The starting design is a 90-residue helical minibinder modelled against a copper chaperone from a Betaproteobacteria bacterium. Every structure and binding effect described here is computed, not measured.

Target sequence: MKTLVVAIEGMHCDGCAGTIQGLLAVEDGIKASTVSFKEGRARVLYDPAVIGESRIVAAIEKAGYKVVSAA

Starting design: PSVDDAWDVLWAIMARNVDRIDALRRRGEASREALRAIAADARREWEAVLADPEYRRLLEMSVSESETPEDIVESLVAQLERHVEKVLAQ

Structure prediction before any mutation:
Amino acid sequence: MKTLVVAIEGMHCDGCAGTIQGLLAVEDGIKASTVSFKEGRARVLYDPAVIGESRIVAAIEKAGYKVVSAA
Amino acid sequence: PSVDDAWDVLWAIMARNVDRIDALRRRGEASREALRAIAADARREWEAVLADPEYRRLLEMSVSESETPEDIVESLVAQLERHVEKVLAQ
């Protein structure tokens, strides 16, 4: 298990955070996630044997949010 | 501690308990009772973090005005319980 912390631009309300969390929750290999609109960050617990960081970032960006950093 | 430190503590509890659940599944020992007990223990661990006023204050700084640190714990518990149900369905 690994944690990815993603800095996200474009979140302007709790509804945006909920949308991102919902998108992450359906990805195979993601075990848990939390999204804070106030911090502009997501924390993602994932299985690197199943899903990679690039896929996680892509899922967020497909929803229309800009990923500023991921580590 | 920082806000990031407080989140790291909460997240370490999630990561450890997901590993515990997955280990039981791999051993063929993932009964409903055993997995629900892990989730209950995790809730107690998260609640203990909130009992520390310094961590509570830090987490209050990270939530919107419509949320509380208790909402963070409820969200974490709900996700862990969803993982439990996913494992039980396998």

The binder lays helix 1 across the target's strands. Its Asp4 forms salt bridges with target Arg41 and Arg43, while Trp7, Trp11, Met14, Ala15 and Val18 pack against the sheet. At the end of helix 3, the binder's Met61 and Ser62 make backbone hydrogen bonds with target Lys38 and Ser36. The following loop reaches target Asp14, and helix 4 meets target Lys31 to Ser33.

All edits are to the binder. Each mutant is compared with the template, the best design so far, which is initially the starting design.

Problem: Val63, in the loop after helix 3, grazes target Lys38. How does Val63 to Pro look for binding?

Solution: Poor; predicted binding deteriorates sharply. Pro63 still grazes Lys38, and binder Asp8 gains a salt bridge to target Arg43, but binder Ser62 loses hold of target Ser36 and Glu39. Proline's constrained backbone may distort this stretch.

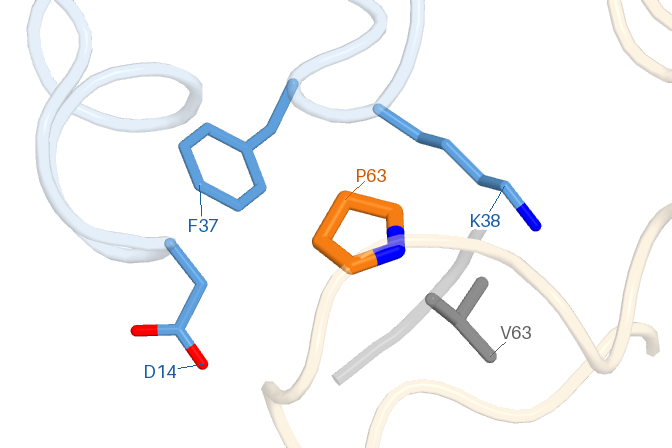
Val63 to Pro near target Asp14, Phe37 and Lys38, with the old binder overlaid on the new pose, the old side chain gray, the new one orange and target residues blue. The close-ups each come from a single predicted structure, whose polar contacts are dashed; the text follows the consensus of the predictions, so the two can differ.

Problem: Glu60 (helix 3) and Val63 brush target Lys38, loop residue Glu67 lies near the like-charged target Asp14, and Gln79 (helix 4) packs on target Ala32 and hydrogen-bonds to the Ser33 backbone. Does a mutant with Glu60 to Gln, Val63 to Ile, Glu67 to Asp and Gln79 to Arg bind better or worse?

Solution: Much worse, by prediction. No reliable binding pose emerges, so contacts cannot explain the drop or single out an edit.

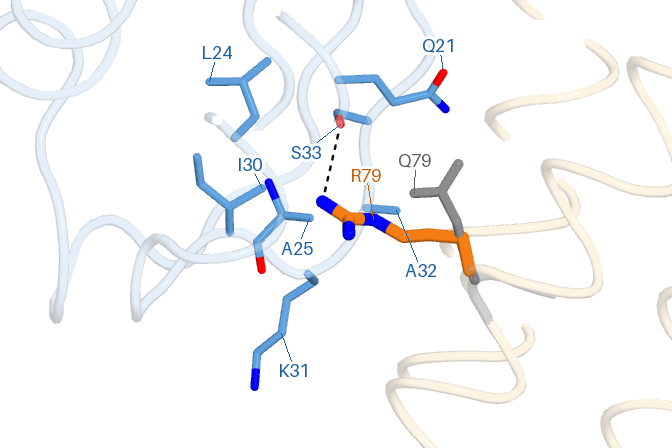
Gln79 to Arg, with target Gln21, Lys31, Ala32 and Ser33.

Problem: Trp7, in helix 1, rests on target Thr34 and Arg43. Should Trp7 to Tyr be a priority?

Solution: No particular reason; computed binding is about the same, and the template stays. Tyr7 keeps Arg43 but trades Thr34 for target Glu39. Binder Ser62 loses its contacts while helix 4 gains some with target Gln21 and Thr34, perhaps an even exchange.

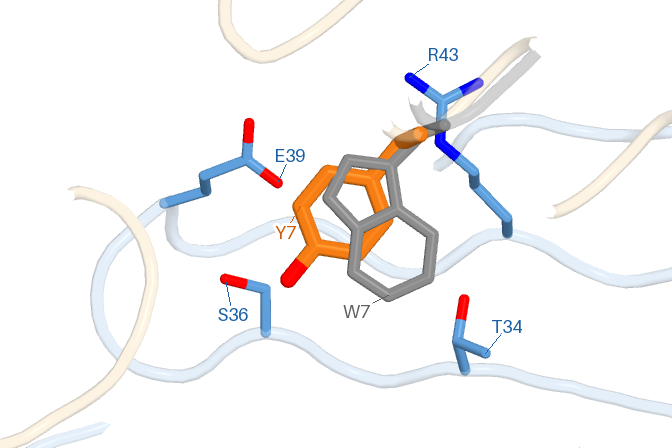
Trp7 to Tyr, with target Thr34, Ser36, Glu39 and Arg43.

Problem: Trp11, in helix 1, hydrogen-bonds to target Thr3 and packs against it, Ala32 to Thr34, and Arg43 to Leu45. Is Trp11 to Phe positive, negative or null for affinity?

Solution: Positive, most likely, with a large predicted gain; this mutant becomes the template. Phe11 gives up the hydrogen bond and the Ser33 and Thr34 contacts but keeps the rest. Binder Met14 now reaches target Leu45, and Val18 shifts from Leu45 to target Met1. The smaller ring probably lets the helix settle better on the sheet.

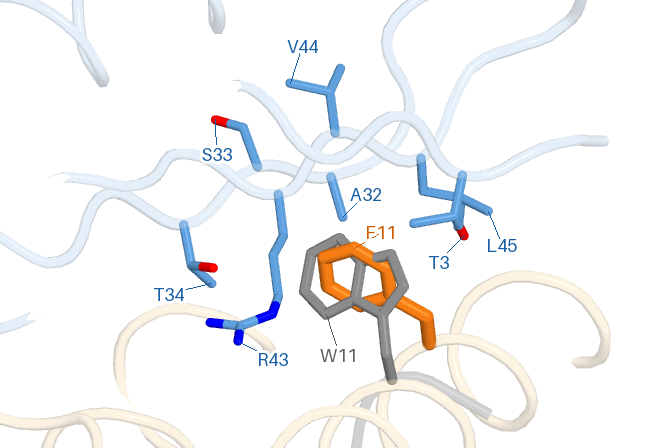
Trp11 to Phe, with target Thr3, Ala32 to Thr34, and Arg43 to Leu45.

Problem: With Phe11 in place, Trp7 still lies on target Thr34 and Arg43. What is the expected outcome of Trp7 to Tyr now?

Solution: Probably improved binding, and the edit joins the template. Tyr7 keeps both contacts, Phe11 moves from target Ala32 to Ser33, and binder Ala15 packs on target Leu45. Positions 7 and 11 are one helical turn apart, so the best ring at one plausibly depends on the other.

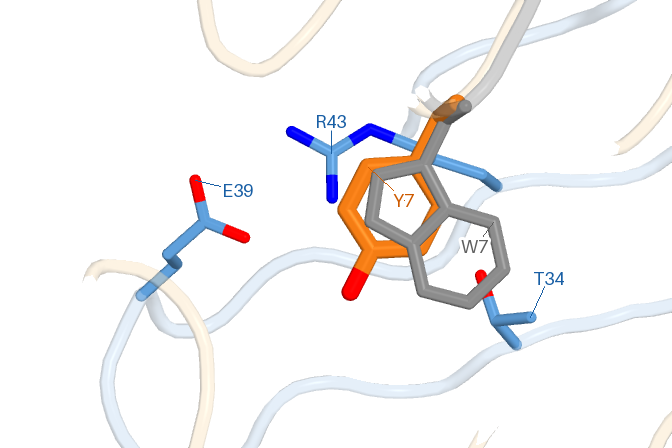
Trp7 to Tyr, with target Thr34, Glu39 and Arg43.

Problem: Glu67 holds its negative charge close to target Asp14. How does Glu67 to Leu look?

Solution: Unremarkable, with predicted binding essentially unchanged, so it is not kept. Leu67 removes the like-charge pairing and packs on Asp14. Water may already screen the repulsion at this loop.

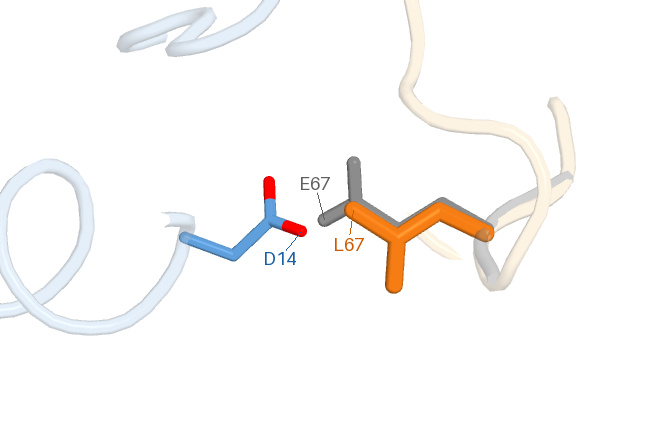
Glu67 to Leu beside target Asp14.

Problem: Thr68, in the same loop, has no lasting target contact. Does Thr68 to Ser bind better or worse than the template?

Solution: Neither; it is modelled as about the same and set aside. Ser68 is equally out of contact, so the lost methyl group probably matters little.

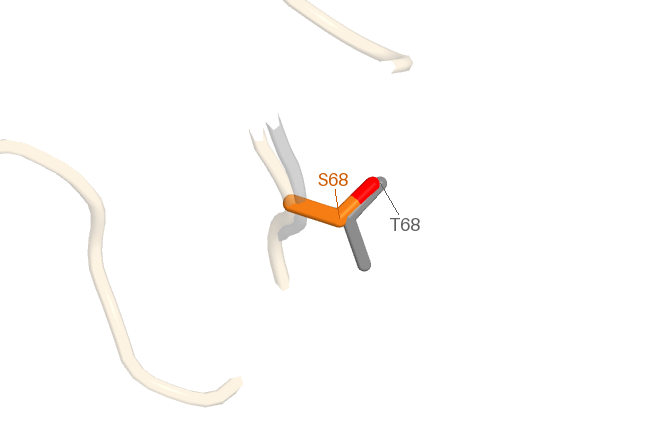
Thr68 to Ser, with no target residue close enough to draw.

Problem: Phe11 covers target Thr3, Ser33, Thr34 and Arg43 to Leu45. Does Phe11 to Tyr deserve priority?

Solution: Not especially; expected binding holds level, and Phe11 stays. Tyr11 keeps most of the packing and hydrogen-bonds to target Thr34 and the backbones of Thr34 and Arg43. These bonds may only repay the cost of taking a hydroxyl out of water.

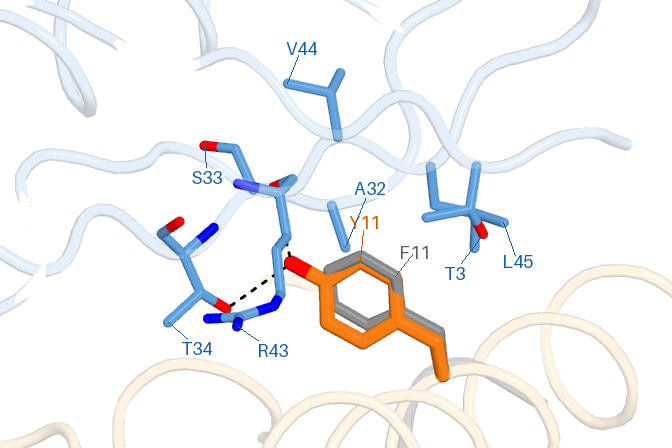
Phe11 to Tyr, with target Thr3, Ala32 to Thr34, and Arg43 to Leu45.

Problem: In helix 1, Val3 skims target Glu39 and Arg43, and Asp19 skims target Met1. In helix 4, Ser75 hydrogen-bonds to target Gln21, and Arg82 grazes target Ala25. How do Val3 to Ala, Asp19 to Glu, Ser75 to Asn and Arg82 to Ile rate together?

Solution: Negative, most likely; predicted affinity falls. Ala3 and Asn75 preserve the old contacts, but Glu19 and Ile82 make no stable ones. Binder Ala15 also leaves target Met1 and Leu45. Looser packing may contribute, though no edit is isolated.

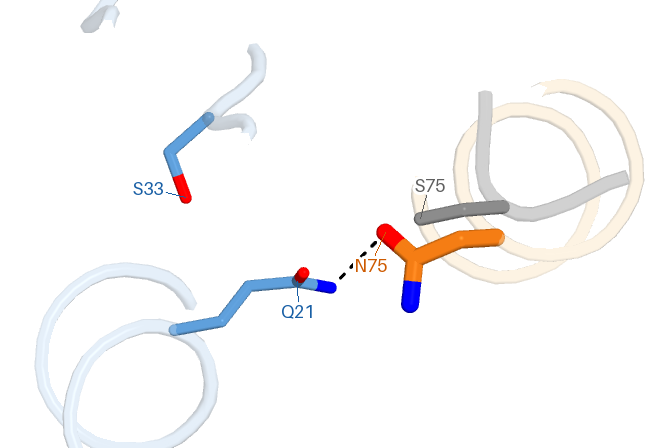
Ser75 to Asn, with target Gln21 and Ser33.

Problem: Val18 packs on target Met1 and Lys31, Glu67 sits near target Asp14, Gln79 engages target Ala32 and Ser33, and His83 (helix 4) brushes Lys31. What is expected from Val18 to Gln, Glu67 to Ala, Gln79 to Asp and His83 to Tyr?

Solution: Probably greatly diminished binding. Gln18 hydrogen-bonds to the Lys31 backbone but drops Met1, Ala67 is out of contact, and Asp79 and Tyr83 touch what their predecessors did. Lost hydrophobic packing at 18 or a partly buried charge at 79 could be responsible.

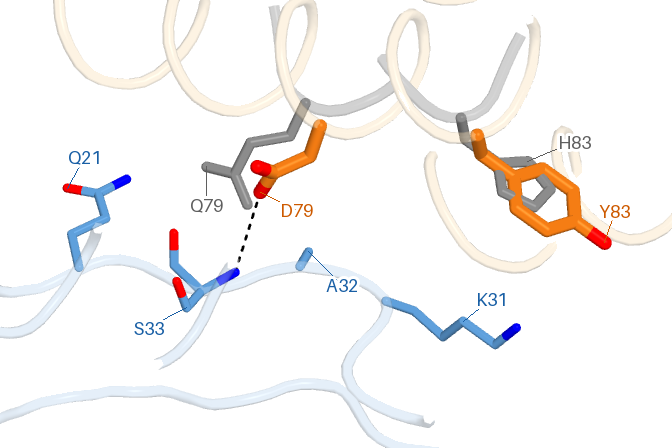
Gln79 to Asp and His83 to Tyr, with target Gln21 and Lys31 to Ser33.

Problem: Val63 grazes target Lys38, Glu67 neighbours target Asp14, and Thr68 and Glu81 (helix 4) have no regular target partner. How do Val63 to Leu, Glu67 to Leu, Thr68 to Ser and Glu81 to Lys look together?

Solution: Promising; predicted binding improves, and all four enter the template. Leu67 packs on Asp14, Leu63 only grazes Lys38, and Ser68 and Lys81 stay clear. The edits at 67 and 68 are neutral alone, which suggests Leu63, Lys81 or the combination matters, but the contacts do not reveal how.

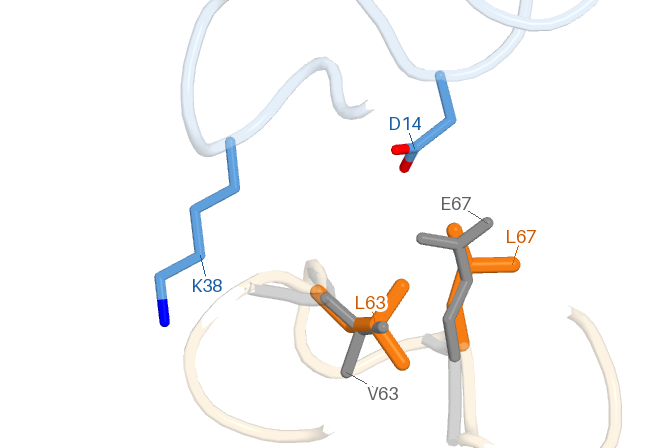
Glu67 to Leu and Val63 to Leu, with target Asp14 and Lys38.

Problem: Leu67 now leans on target Asp14. Does Leu67 to Arg bind better or worse?

Solution: Neither; the prediction is about the same, and Leu67 remains. Arg67 keeps the packing and adds a salt bridge to Asp14. With acidic, nonpolar and basic residues giving similar results, charge here seems to count for little.

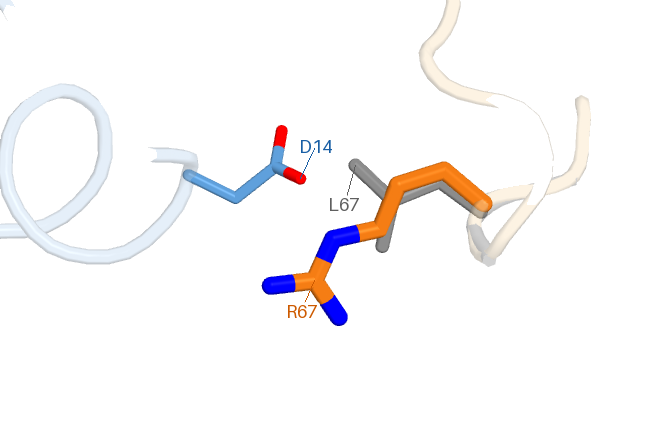
Leu67 to Arg beside target Asp14.

Problem: Arg82 only just reaches target Ala25. Should Arg82 to Gln be a priority?

Solution: No particular reason; modelled binding holds steady, and Arg82 stays. Gln82 makes the same glancing contact, suggesting that the positive charge adds little.

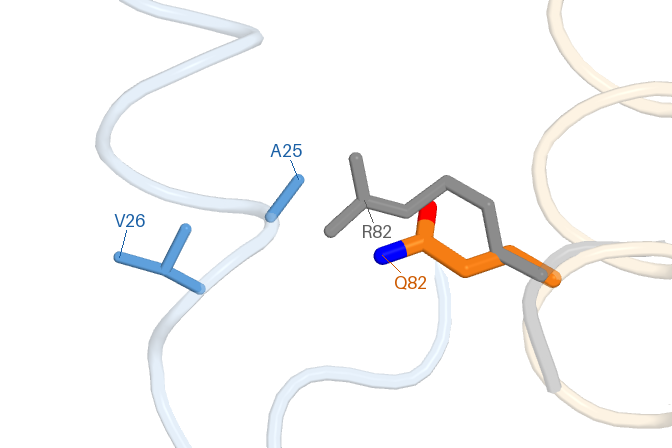
Arg82 to Gln near target Ala25 and Val26.

Problem: Ser62 makes a backbone hydrogen bond with target Ser36 and packs on Glu39. Ser64 hydrogen-bonds to target Asp14, Leu67 packs on it, and Arg82 grazes target Ala25. How do Ser62 to Asn, Ser64 to Asp, Leu67 to Phe and Arg82 to Leu rate?

Solution: Strongly negative for predicted affinity. Asn62 adds a hydrogen bond to Glu39, Phe67 keeps the packing, and Leu82 loses touch. Asp64 meets target Phe37 and Lys38 but replaces the bond to Asp14 with a like charge pressed against it. That repulsion is a plausible cause, though untested alone.

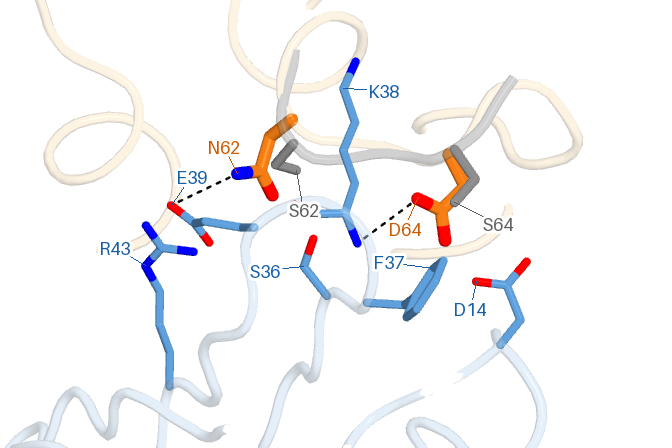
Ser62 to Asn and Ser64 to Asp, with target Asp14, Ser36 to Glu39, and Arg43.

Problem: Val3 skims target Glu39 and Arg43, Phe11 covers the sheet, Met61 makes a backbone hydrogen bond with target Lys38, and Ser75 now just brushes target Gln21. What is expected from Val3 to Trp, Phe11 to Ile, Met61 to Tyr and Ser75 to His?

Solution: Probably much weaker binding. Trp3 packs on Glu39, His75 packs on Gln21, and Tyr61 keeps the backbone bond. Ile11 reaches only target Ala32, Ser33 and Leu45, while binder Ser62 and Ser64 lose their hydrogen bonds. Losing the flat ring may unseat the binder, though the other edits could share the blame.

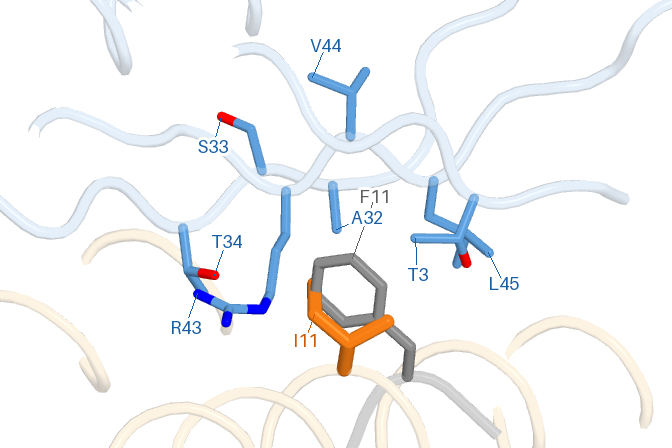
Phe11 to Ile, with target Thr3, Ala32 to Thr34, and Arg43 to Leu45.

Problem: Asp4 pairs with target Arg41 and Arg43, Met61 bonds to target Lys38, Leu67 rests on target Asp14, and Arg82 grazes target Ala25. How do Asp4 to Trp, Met61 to Asp, Leu67 to His and Arg82 to Trp look?

Solution: Poor; computed binding deteriorates steeply. Trp4 packs on target Val5 and both arginines but cannot form salt bridges. Asp61 and His67 keep the old contacts, Trp82 has none, and binder Ser62 lets go. The missing charge pairs are a reasonable but unproven explanation.

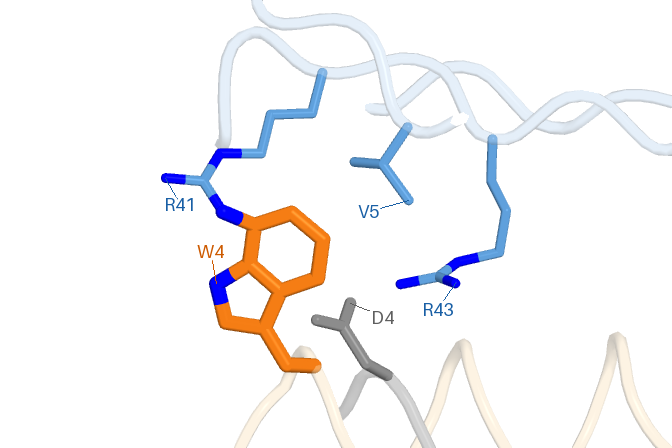
Asp4 to Trp, with target Val5, Arg41 and Arg43.

Problem: Lys86, in helix 4, forms a salt bridge with target Asp28. Does Lys86 to Ala bind better or worse?

Solution: Neither; expected binding is about the same, and Lys86 is retained. The bridge disappears, while binder Gln79 regains packing on target Ala32. This peripheral charge pair is probably worth little.

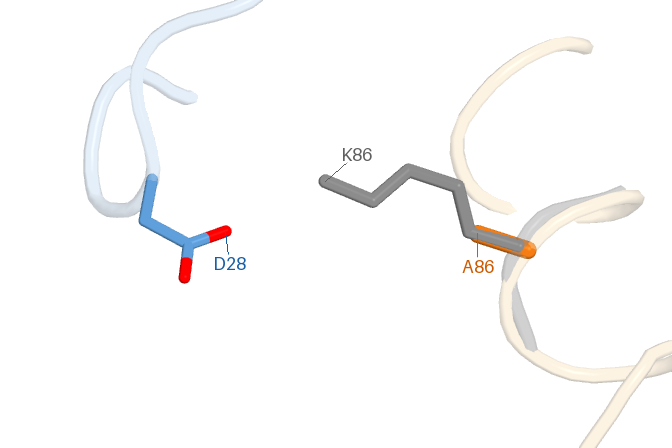
Lys86 to Ala near target Asp28.

Problem: Tyr7 packs on target Thr34 and Arg43, Leu63 grazes target Lys38, and Ser64 and Gln79 hydrogen-bond to target Asp14 and the Ser33 backbone, respectively. Should Tyr7 to Met, Leu63 to Ala, Ser64 to Thr and Gln79 to Val take priority?

Solution: No; predicted binding falls heavily, and the mutant has no dependable pose. Altering several anchoring points at once may be too much, but their shares cannot be separated.

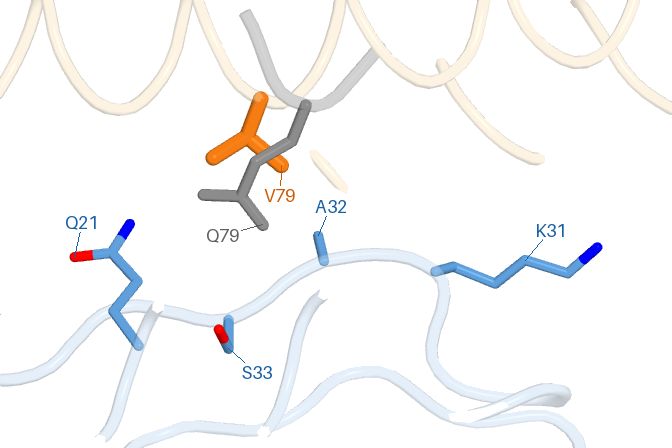
Gln79 to Val, with target Gln21 and Lys31 to Ser33.

Problem: Phe11 lies on the sheet, Val18 packs on target Met1 and Lys31, Leu63 brushes target Lys38, and Leu67 rests on target Asp14. How do Phe11 to Tyr, Val18 to Ile, Leu63 to Phe and Leu67 to Phe rate?

Solution: Negative, most likely, with a large predicted loss. Tyr11 again hydrogen-bonds to target Thr34 and Arg43, Ile18 and Phe67 keep the old contacts, and Phe63 packs on target Val35 and Ser36. Tyr11 is neutral alone on an earlier template, so added bulk elsewhere may strain the fit; the contacts show no clear cause.

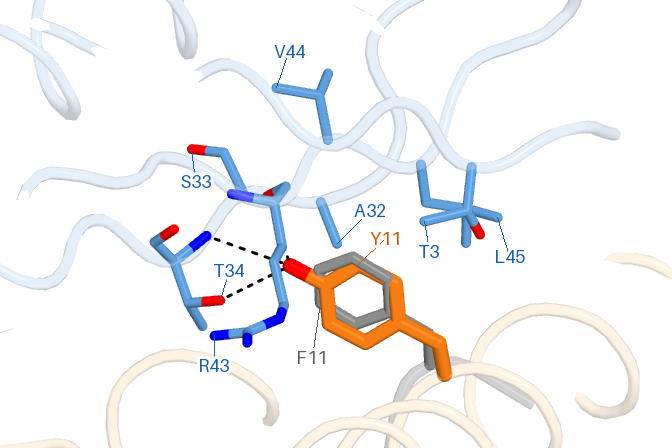
Phe11 to Tyr, with target Thr3, Ala32 to Thr34, and Arg43 to Leu45.

The best design carries Trp7 to Tyr, Trp11 to Phe, Val63 to Leu, Glu67 to Leu, Thr68 to Ser and Glu81 to Lys. It has a confidently modelled interface and is predicted to bind far better than the starting design.

Final design: PSVDDAYDVLFAIMARNVDRIDALRRRGEASREALRAIAADARREWEAVLADPEYRRLLEMSLSESLSPEDIVESLVAQLKRHVEKVLAQ

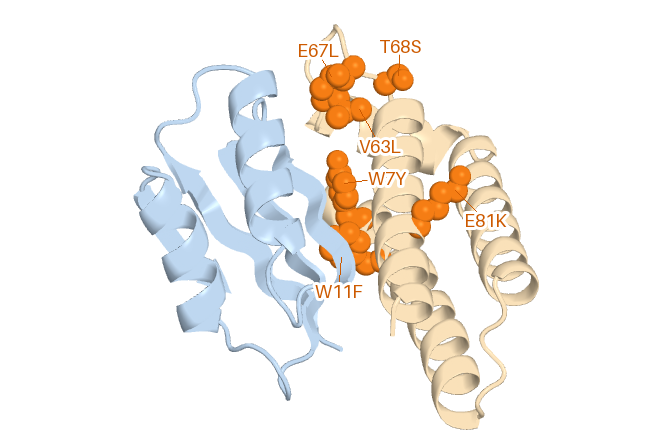
The whole final complex, with the target pale blue, the binder pale orange and side chains that differ from the start as orange spheres.

For this target, the predictions most clearly favor single aromatic rings on the sheet around its Thr3, Thr34 and Arg43 to Leu45. The binder does best with Phe, or equally Tyr, at 11 and, alongside Phe11, Tyr at 7. Its nonpolar Met14, Ala15 and Val18 extend that packing over target Met1, Lys31, Ala32 and Leu45.

Around this core, the predictions favor keeping an acid at binder position 4 for target Arg41 and Arg43, the backbone bonds from 61 and 62, a small hydrogen-bond donor at 64 for target Asp14, and Gln79 for the target's Ser33 backbone. That evidence is softer, since these positions change only in groups.

Proline at binder position 63 is the clearest thing to avoid, whereas Leu fits there. Ile at 11, Asp at 64 and Trp at 4 are suspect. Single edits at 67, 68, 82 and 86 leave predicted binding about level, so an extra salt bridge at the rim is unlikely to match a well-fitted ring at the centre.